The target is a DUF4242 domain-containing protein from Actinomycetes, possibly a single domain of it.

Target sequence: MYLAIVTLVPGAATPRQPIDEQVLVDVLWTRVTPTDRIEHISTAVSADVIELGFYVHAENRREADRAARSIGDRACGTVPVLREWRPAPGARDQ

Starting nanobody, numbered sequentially along the chain: QVQLQESGGGLVQPGGSLRLSCAASGTSDGLIAMGWYRQAPGKERELVASIRLRDRTKYAESVEGRFTISRDNVKNTLYLQMNSLKPEDTAMYYCRDRVSLSWGQGTQVTVSS

Nothing here was measured in a lab: the structures are predictions, and each effect is judged from the computed interface.

## Mutant 1: positions 29, 32 and 53

The binder takes Asp29Tyr and Ile32Phe in CDR1 and Leu53Phe in CDR2. All three original residues meet a target helix: Asp29 forms a salt bridge with Arg31, Ile32 rests against Asp26 and Thr30, and Leu53 touches Asp26 and hydrogen-bonds to it through its own backbone.

If these swaps are introduced, predicted binding weakens sharply, and the starting design remains the running best. The mutant has no reliable placement on the target. The lost charge pair or crowding by the rings could be responsible.

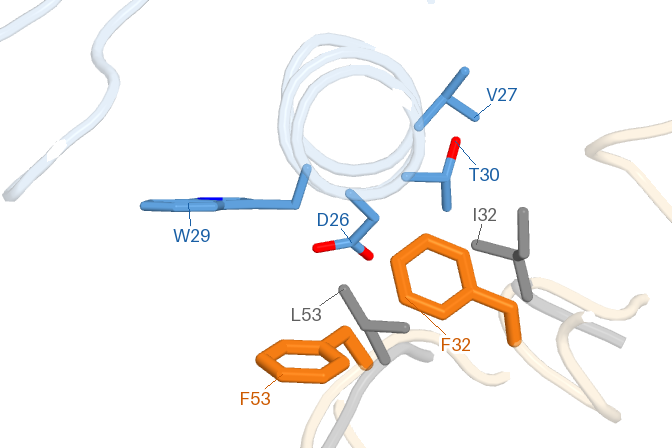
Binder swaps Leu53Phe and Ile32Phe with target Asp26, Val27, Trp29 and Thr30, showing old side chains in gray, new ones in orange and target residues in blue. Only one of the repeated predictions is pictured each time, with dashes for its possible hydrogen bonds; only those that persist from model to model count as bonds in the text.

## Mutant 2: position 98

Arg98Asp reverses a charge in CDR3. The arginine forms a salt bridge with Asp20 in a target loop and lies against Val23 in the helix.

Once this swap is made, the modelled interaction is severely undermined, and the swap is dropped. No dependable complex emerges. Aspartate probably repels target Asp20 and is too short to cover Val23.

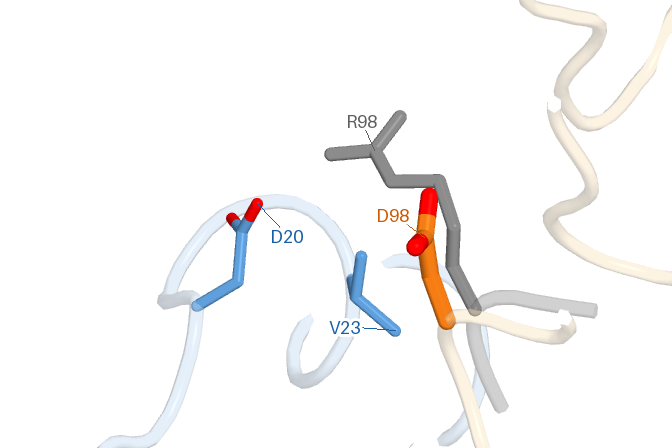
Binder swap Arg98Asp with target Asp20 and Val23.

## Mutant 3: position 54

Arg54Met replaces a CDR2 residue that has no consistent contact with the target.

What happens to predicted binding is that it goes down, so Arg54 stays. The mutant's position on the target is uncertain, and the contacts do not explain the loss.

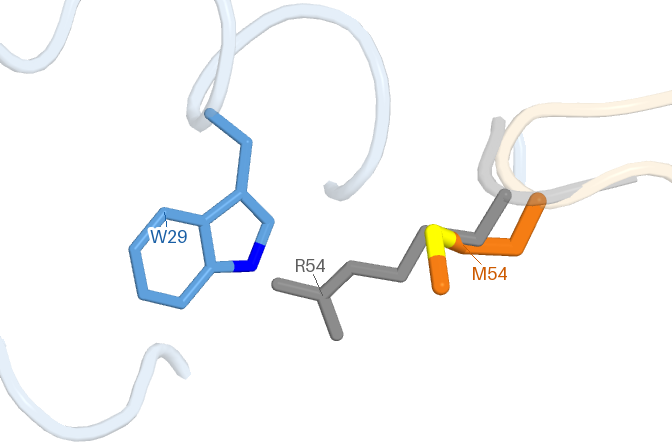
Binder swap Arg54Met with target Trp29.

## Mutant 4: positions 52, 56 and 99

Arg52His and Arg56Trp change CDR2, and Val99Leu changes CDR3. Arg52 lies against target Gln22 and Asp26, with a hydrogen bond to the Gln22 backbone and a salt bridge to Asp26. Arg56 makes no lasting contact, and Val99 touches target Val27.

These swaps, applied to this binder, yield a tighter predicted binder, which becomes the running best. His52 still meets Gln22 and Asp26, but its polar contact is now a hydrogen bond to Asp26. Trp56 reaches Gln22. Leu99 keeps Val27 and adds a backbone-to-backbone hydrogen bond with target Val81.

Nearby, binder Ala33 shifts from target Val23 to Asp26, Leu53 gains target Trp29, and Leu101 gains target Val81. Broader contact across helix and loop plausibly outweighs the lost salt bridge, though this mutant alone cannot apportion the credit.

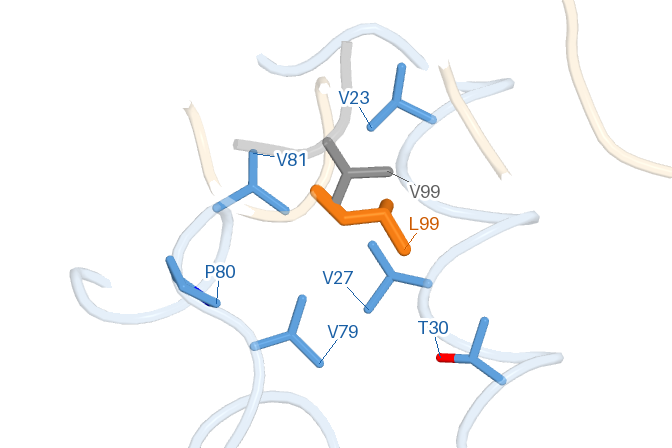
Binder swap Val99Leu with target Val23, Val27, Thr30 and Val79 to Val81.

## Mutant 5: positions 32 and 99

Ile32Tyr and Leu99Met come together. Ile32 touches target Asp26 and Thr30, while Leu99 contacts Val27 and pairs its backbone with Val81.

If both are introduced, binding is predicted to improve, and both enter the running best. Tyr32 contacts only Thr30. Met99 preserves the leucine's contacts and extends to target Thr30 and Val79, and binder Ala33 regains target Val23. Flexible, unbranched methionine may fit the largely nonpolar space between helix and loop better, although the tyrosine could also contribute.

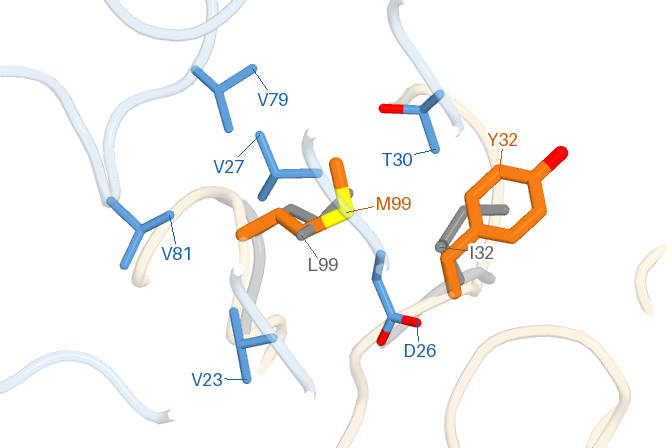
Binder swaps Leu99Met and Ile32Tyr with target Asp26, Val27, Thr30, Val79 and Val81.

## Mutant 6: positions 53, 56 and 98

The swaps are Leu53Asn, Trp56Tyr and Arg98Tyr. Leu53 lies against target Asp26 and Trp29, Trp56 touches Gln22, and Arg98 engages Asp20 and Val23.

Once they are made, the predicted interaction is badly undermined, and none is kept. The binder has no trustworthy docked position. Tyrosine cannot replace the salt bridge to Asp20, and polar asparagine may suit Trp29 poorly, but the effects cannot be separated.

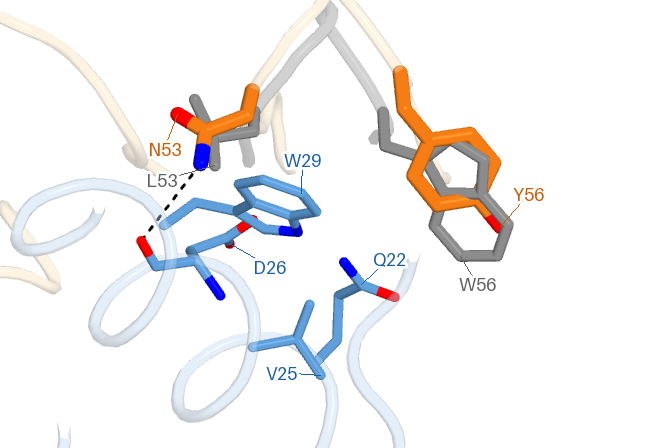
Binder swaps Leu53Asn and Trp56Tyr with target Gln22, Val25, Asp26 and Trp29.

## Mutant 7: positions 32 and 99

Tyr32Ile and Met99Val restore two starting residues. Tyr32 touches target Thr30, and Met99 spans Val27, Thr30 and Val79 while bonding to the Val81 backbone.

Predicted binding goes down steeply with this pair, leaving the running best unchanged. The binding mode becomes uncertain. This sequence differs from mutant 4, which docks clearly, only in having valine for leucine at 99. That suggests the longer side chain matters, at least with His52 and Trp56 present.

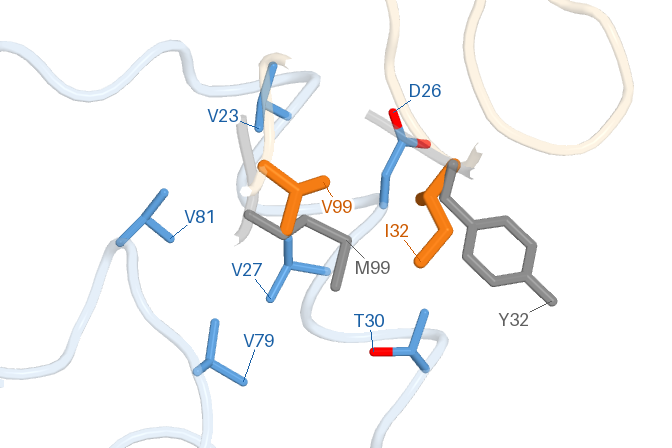
Binder swaps Met99Val and Tyr32Ile with target Asp26, Val27, Thr30, Val79 and Val81.

## Mutant 8: position 100

Ser100Tyr enlarges a CDR3 residue that only grazes target Pro80.

This swap yields a tighter binder in the prediction, and the mutant takes over as the running best. Tyr100 lies against Pro80 and hydrogen-bonds to target Arg31. Aromatic rings sit well against proline, and tyrosine's length and hydroxyl probably let it link the target's loop and helix as serine cannot.

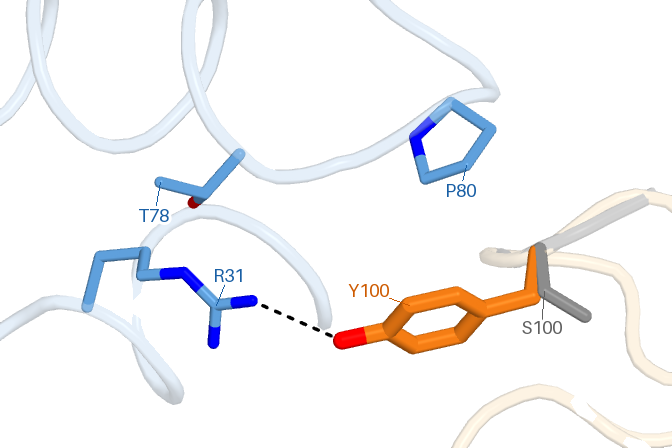
Binder swap Ser100Tyr with target Arg31, Thr78 and Pro80.

## Mutant 9: positions 53 and 98

Leu53Lys accompanies Arg98Ser. Leu53 contacts target Asp26 and Trp29, and Arg98 contacts Asp20 and Val23.

If these are introduced, binding is expected to weaken greatly, so both are discarded. No credible complex is predicted. Serine offers neither the charge nor the reach of arginine, a likely cost given mutant 2. Lysine might pair with Asp26, but any such benefit does not rescue this combination.

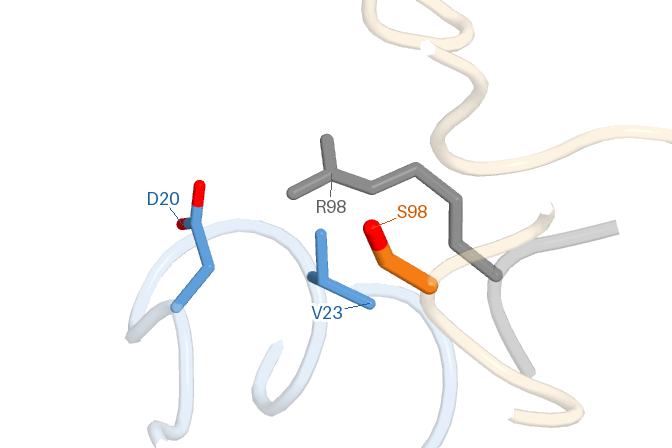
Binder swap Arg98Ser with target Asp20 and Val23.

## Mutant 10: positions 32, 100 and 101

This mutant combines Tyr32Phe, Tyr100Gln and Leu101Met. Tyr32 touches target Thr30, Tyr100 engages Arg31 and Pro80, and Leu101 lies against Pro80 and Val81.

Once these swaps are made, the computed interaction is undermined, and the running best stands. Phe32 and Met101 keep their predecessors' partners. Gln100 still touches Pro80 but makes no hydrogen bond to Arg31. That missing bond is a plausible cause, though the other swaps may share responsibility.

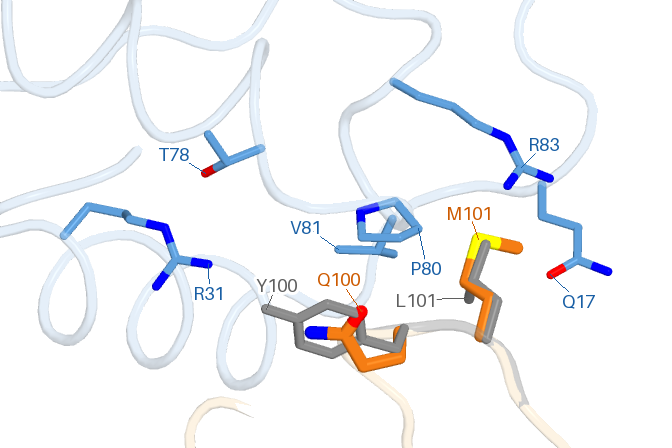
Binder swaps Leu101Met and Tyr100Gln with target Arg31, Thr78, Pro80 and Val81.

## Mutant 11: positions 33, 53 and 100

Ala33Val, Leu53Lys and Tyr100Val alter all three CDRs. Ala33 sits against target Val23 and Asp26, Leu53 against Asp26 and Trp29, and Tyr100 between Arg31 and Pro80.

What happens to modelled binding is that it falls a long way, and nothing carries forward. The binder cannot be placed reliably. Valine may crowd the helix at 33, and at 100 it cannot supply the side-chain hydrogen bond. The added charge at 53 is another suspect.

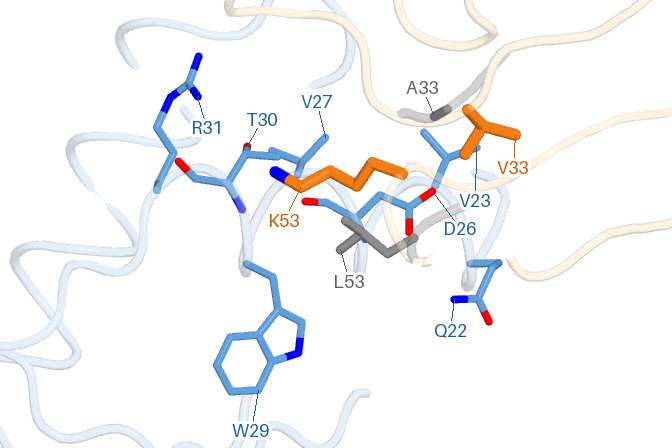
Binder swaps Ala33Val and Leu53Lys, laid onto the earlier design's pose, with target Val23, Asp26, Trp29 and Thr30.

## Mutant 12: position 101

Leu101Trp changes the CDR3 residue resting on target Pro80 and Val81.

Applied to this binder, it yields a much looser predicted binder, so leucine stays. The docking is no longer dependable. Since methionine keeps both loop contacts in mutant 10, the likely problem is the bulk and rigidity of tryptophan.

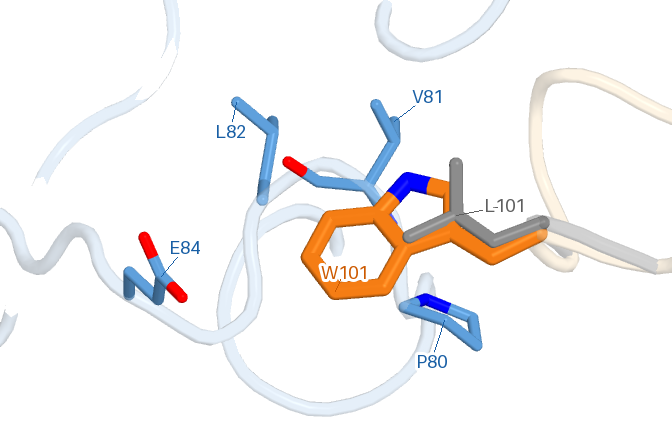
Binder swap Leu101Trp, laid onto the earlier design's pose, with target Pro80, Val81, Leu82 and Glu84.

## Mutant 13: position 99

Met99Phe replaces the residue that contacts target Val27, Thr30 and Val79 and pairs with the Val81 backbone.

If it is introduced, predicted binding weakens markedly, and methionine is retained. No well-defined complex results. Valine, leucine and methionine each dock in at least one design, so the site appears to favor aliphatic chains. A rigid ring may not fit without disturbing the backbone pairing.

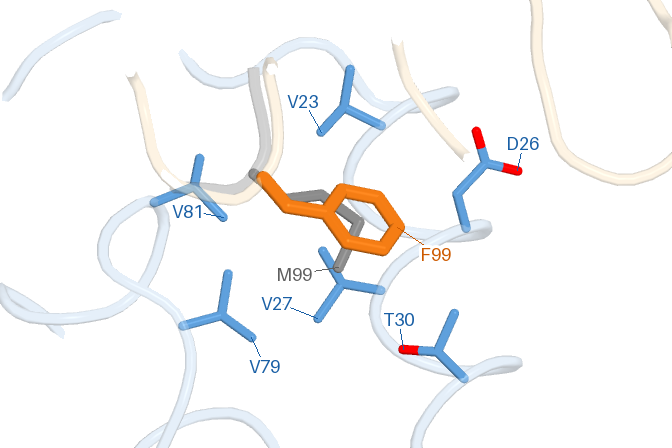
Binder swap Met99Phe with target Val27, Thr30, Val79 and Val81.

## Mutant 14: position 29

Asp29Glu lengthens the CDR1 side chain that forms a salt bridge with target Arg31.

Once it is made, the predicted interaction is about the same as in the running best, which keeps Asp29. Glu29 forms the same salt bridge, probably because the flexible arginine can accommodate either length.

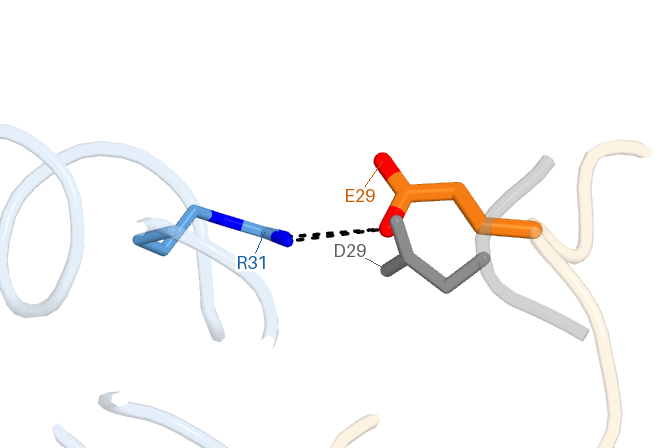
Binder swap Asp29Glu with target Arg31.

## Mutant 15: positions 53, 99 and 100

Leu53Asn, Met99Phe and Tyr100Gln are combined. Leu53 touches target Asp26 and Trp29, Met99 bridges the helix and the loop at Val79 and Val81, and Tyr100 meets Arg31 and Pro80.

Computed binding goes far down with these swaps, and all are dropped. The mutant's placement is unreliable. Met99Phe does this by itself in mutant 13, so the result says little about the other two.

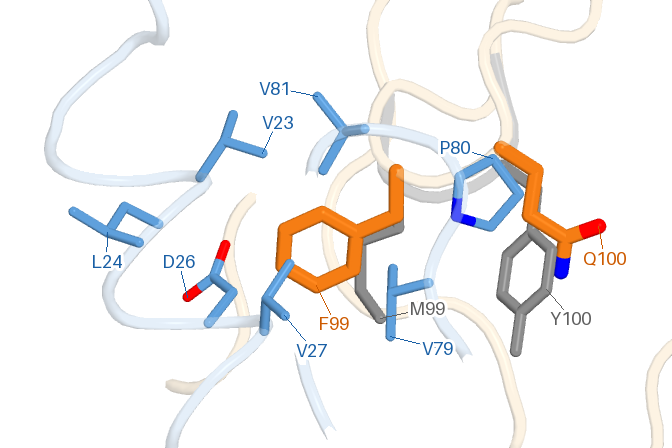
Binder swaps Met99Phe and Tyr100Gln, laid onto the earlier design's pose, with target Val27 and Val79 to Val81.

## Mutant 16: positions 33, 53 and 100

The swaps are Ala33Ile, Leu53Phe and Tyr100Asp. Ala33 contacts target Val23 and Asp26, Leu53 contacts Asp26 and Trp29, and Tyr100 contacts Arg31 and Pro80.

Together they yield a far looser binder in the model, and the running best is unchanged. No convincing arrangement is found. The larger residues at 33 and 53 may crowd the helix around Asp26. Aspartate could attract Arg31, but it is short and has no ring to set against Pro80.

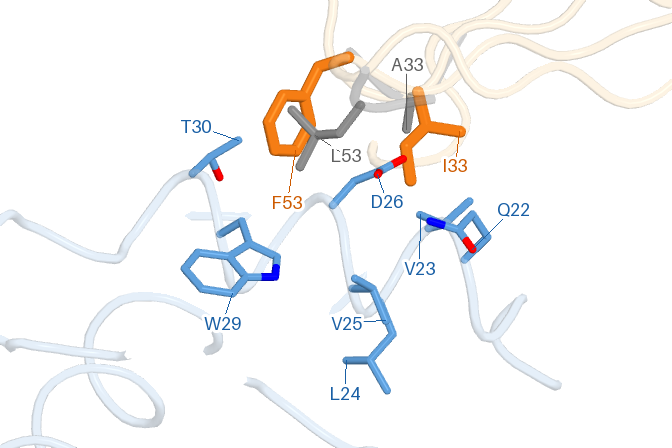
Binder swaps Leu53Phe and Ala33Ile, laid onto the earlier design's pose, with target Val23, Asp26, Trp29 and Thr30.

## Mutant 17: positions 29 and 32

Asp29Glu and Tyr32Glu both fall in CDR1, where Asp29 pairs with target Arg31 and Tyr32 touches Thr30.

If both are introduced, binding is predicted to weaken, and neither is kept. Glu29 holds the salt bridge, Glu32 still touches Thr30, and binder Arg98 gains close contact with target Asp20. Because Asp29Glu alone is neutral, Tyr32Glu is the likely cause. Glutamate offers less nonpolar surface than isoleucine, phenylalanine or tyrosine, and brings negative charge toward target Asp26.

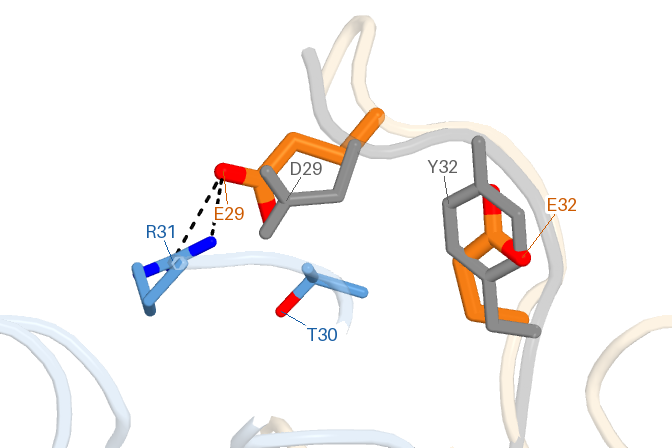
Binder swaps Tyr32Glu and Asp29Glu with target Thr30 and Arg31.

## The final design and the target's preferences

The overall best is mutant 8, which carries Ile32Tyr, Arg52His, Arg56Trp, Val99Met and Ser100Tyr relative to the start. It is predicted to bind far better than the starting nanobody, with a confidently modelled interface.

Final sequence: QVQLQESGGGLVQPGGSLRLSCAASGTSDGLYAMGWYRQAPGKERELVASIHLRDWTKYAESVEGRFTISRDNVKNTLYLQMNSLKPEDTAMYYCRDRMYLSWGQGTQVTVSS

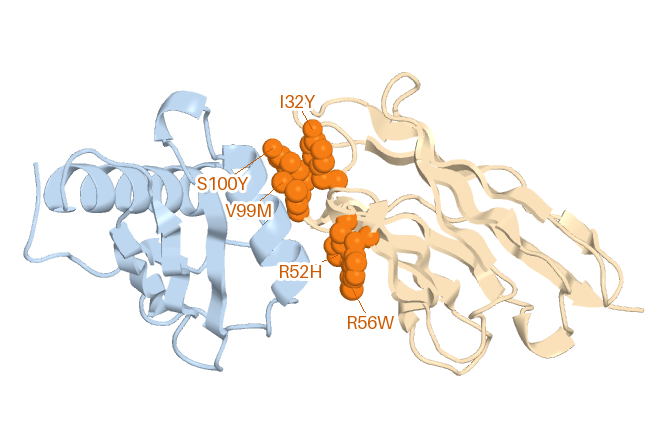
The whole final complex, with the target in pale blue, the binder in pale orange and side chains that differ from the start as orange spheres.

The predictions favor a binder that holds both the target's Gln22 to Arg31 helix and its Val79 to Val81 loop. CDR3 provides the clearest guidance. It favors arginine at 98 for target Asp20, a long, flexible aliphatic residue at 99 with its backbone paired to Val81, tyrosine at 100 for Pro80 and Arg31, and a leucine-sized residue at 101.

Along the helix, the predictions favor either acid at binder position 29 for target Arg31, Tyr32 against Thr30, and His52 hydrogen-bonded to Asp26. Small Ala33 and nonpolar Leu53 are best retained, although neither is ever changed alone. Binder Trp56 is absent from the final contacts, so its value is uncertain.

The changes the predictions discourage are losing the positive charge at 98, large rings at 99 or 101, and an acid at 32. They also favor keeping Arg54, even though it has no consistent contact with the target.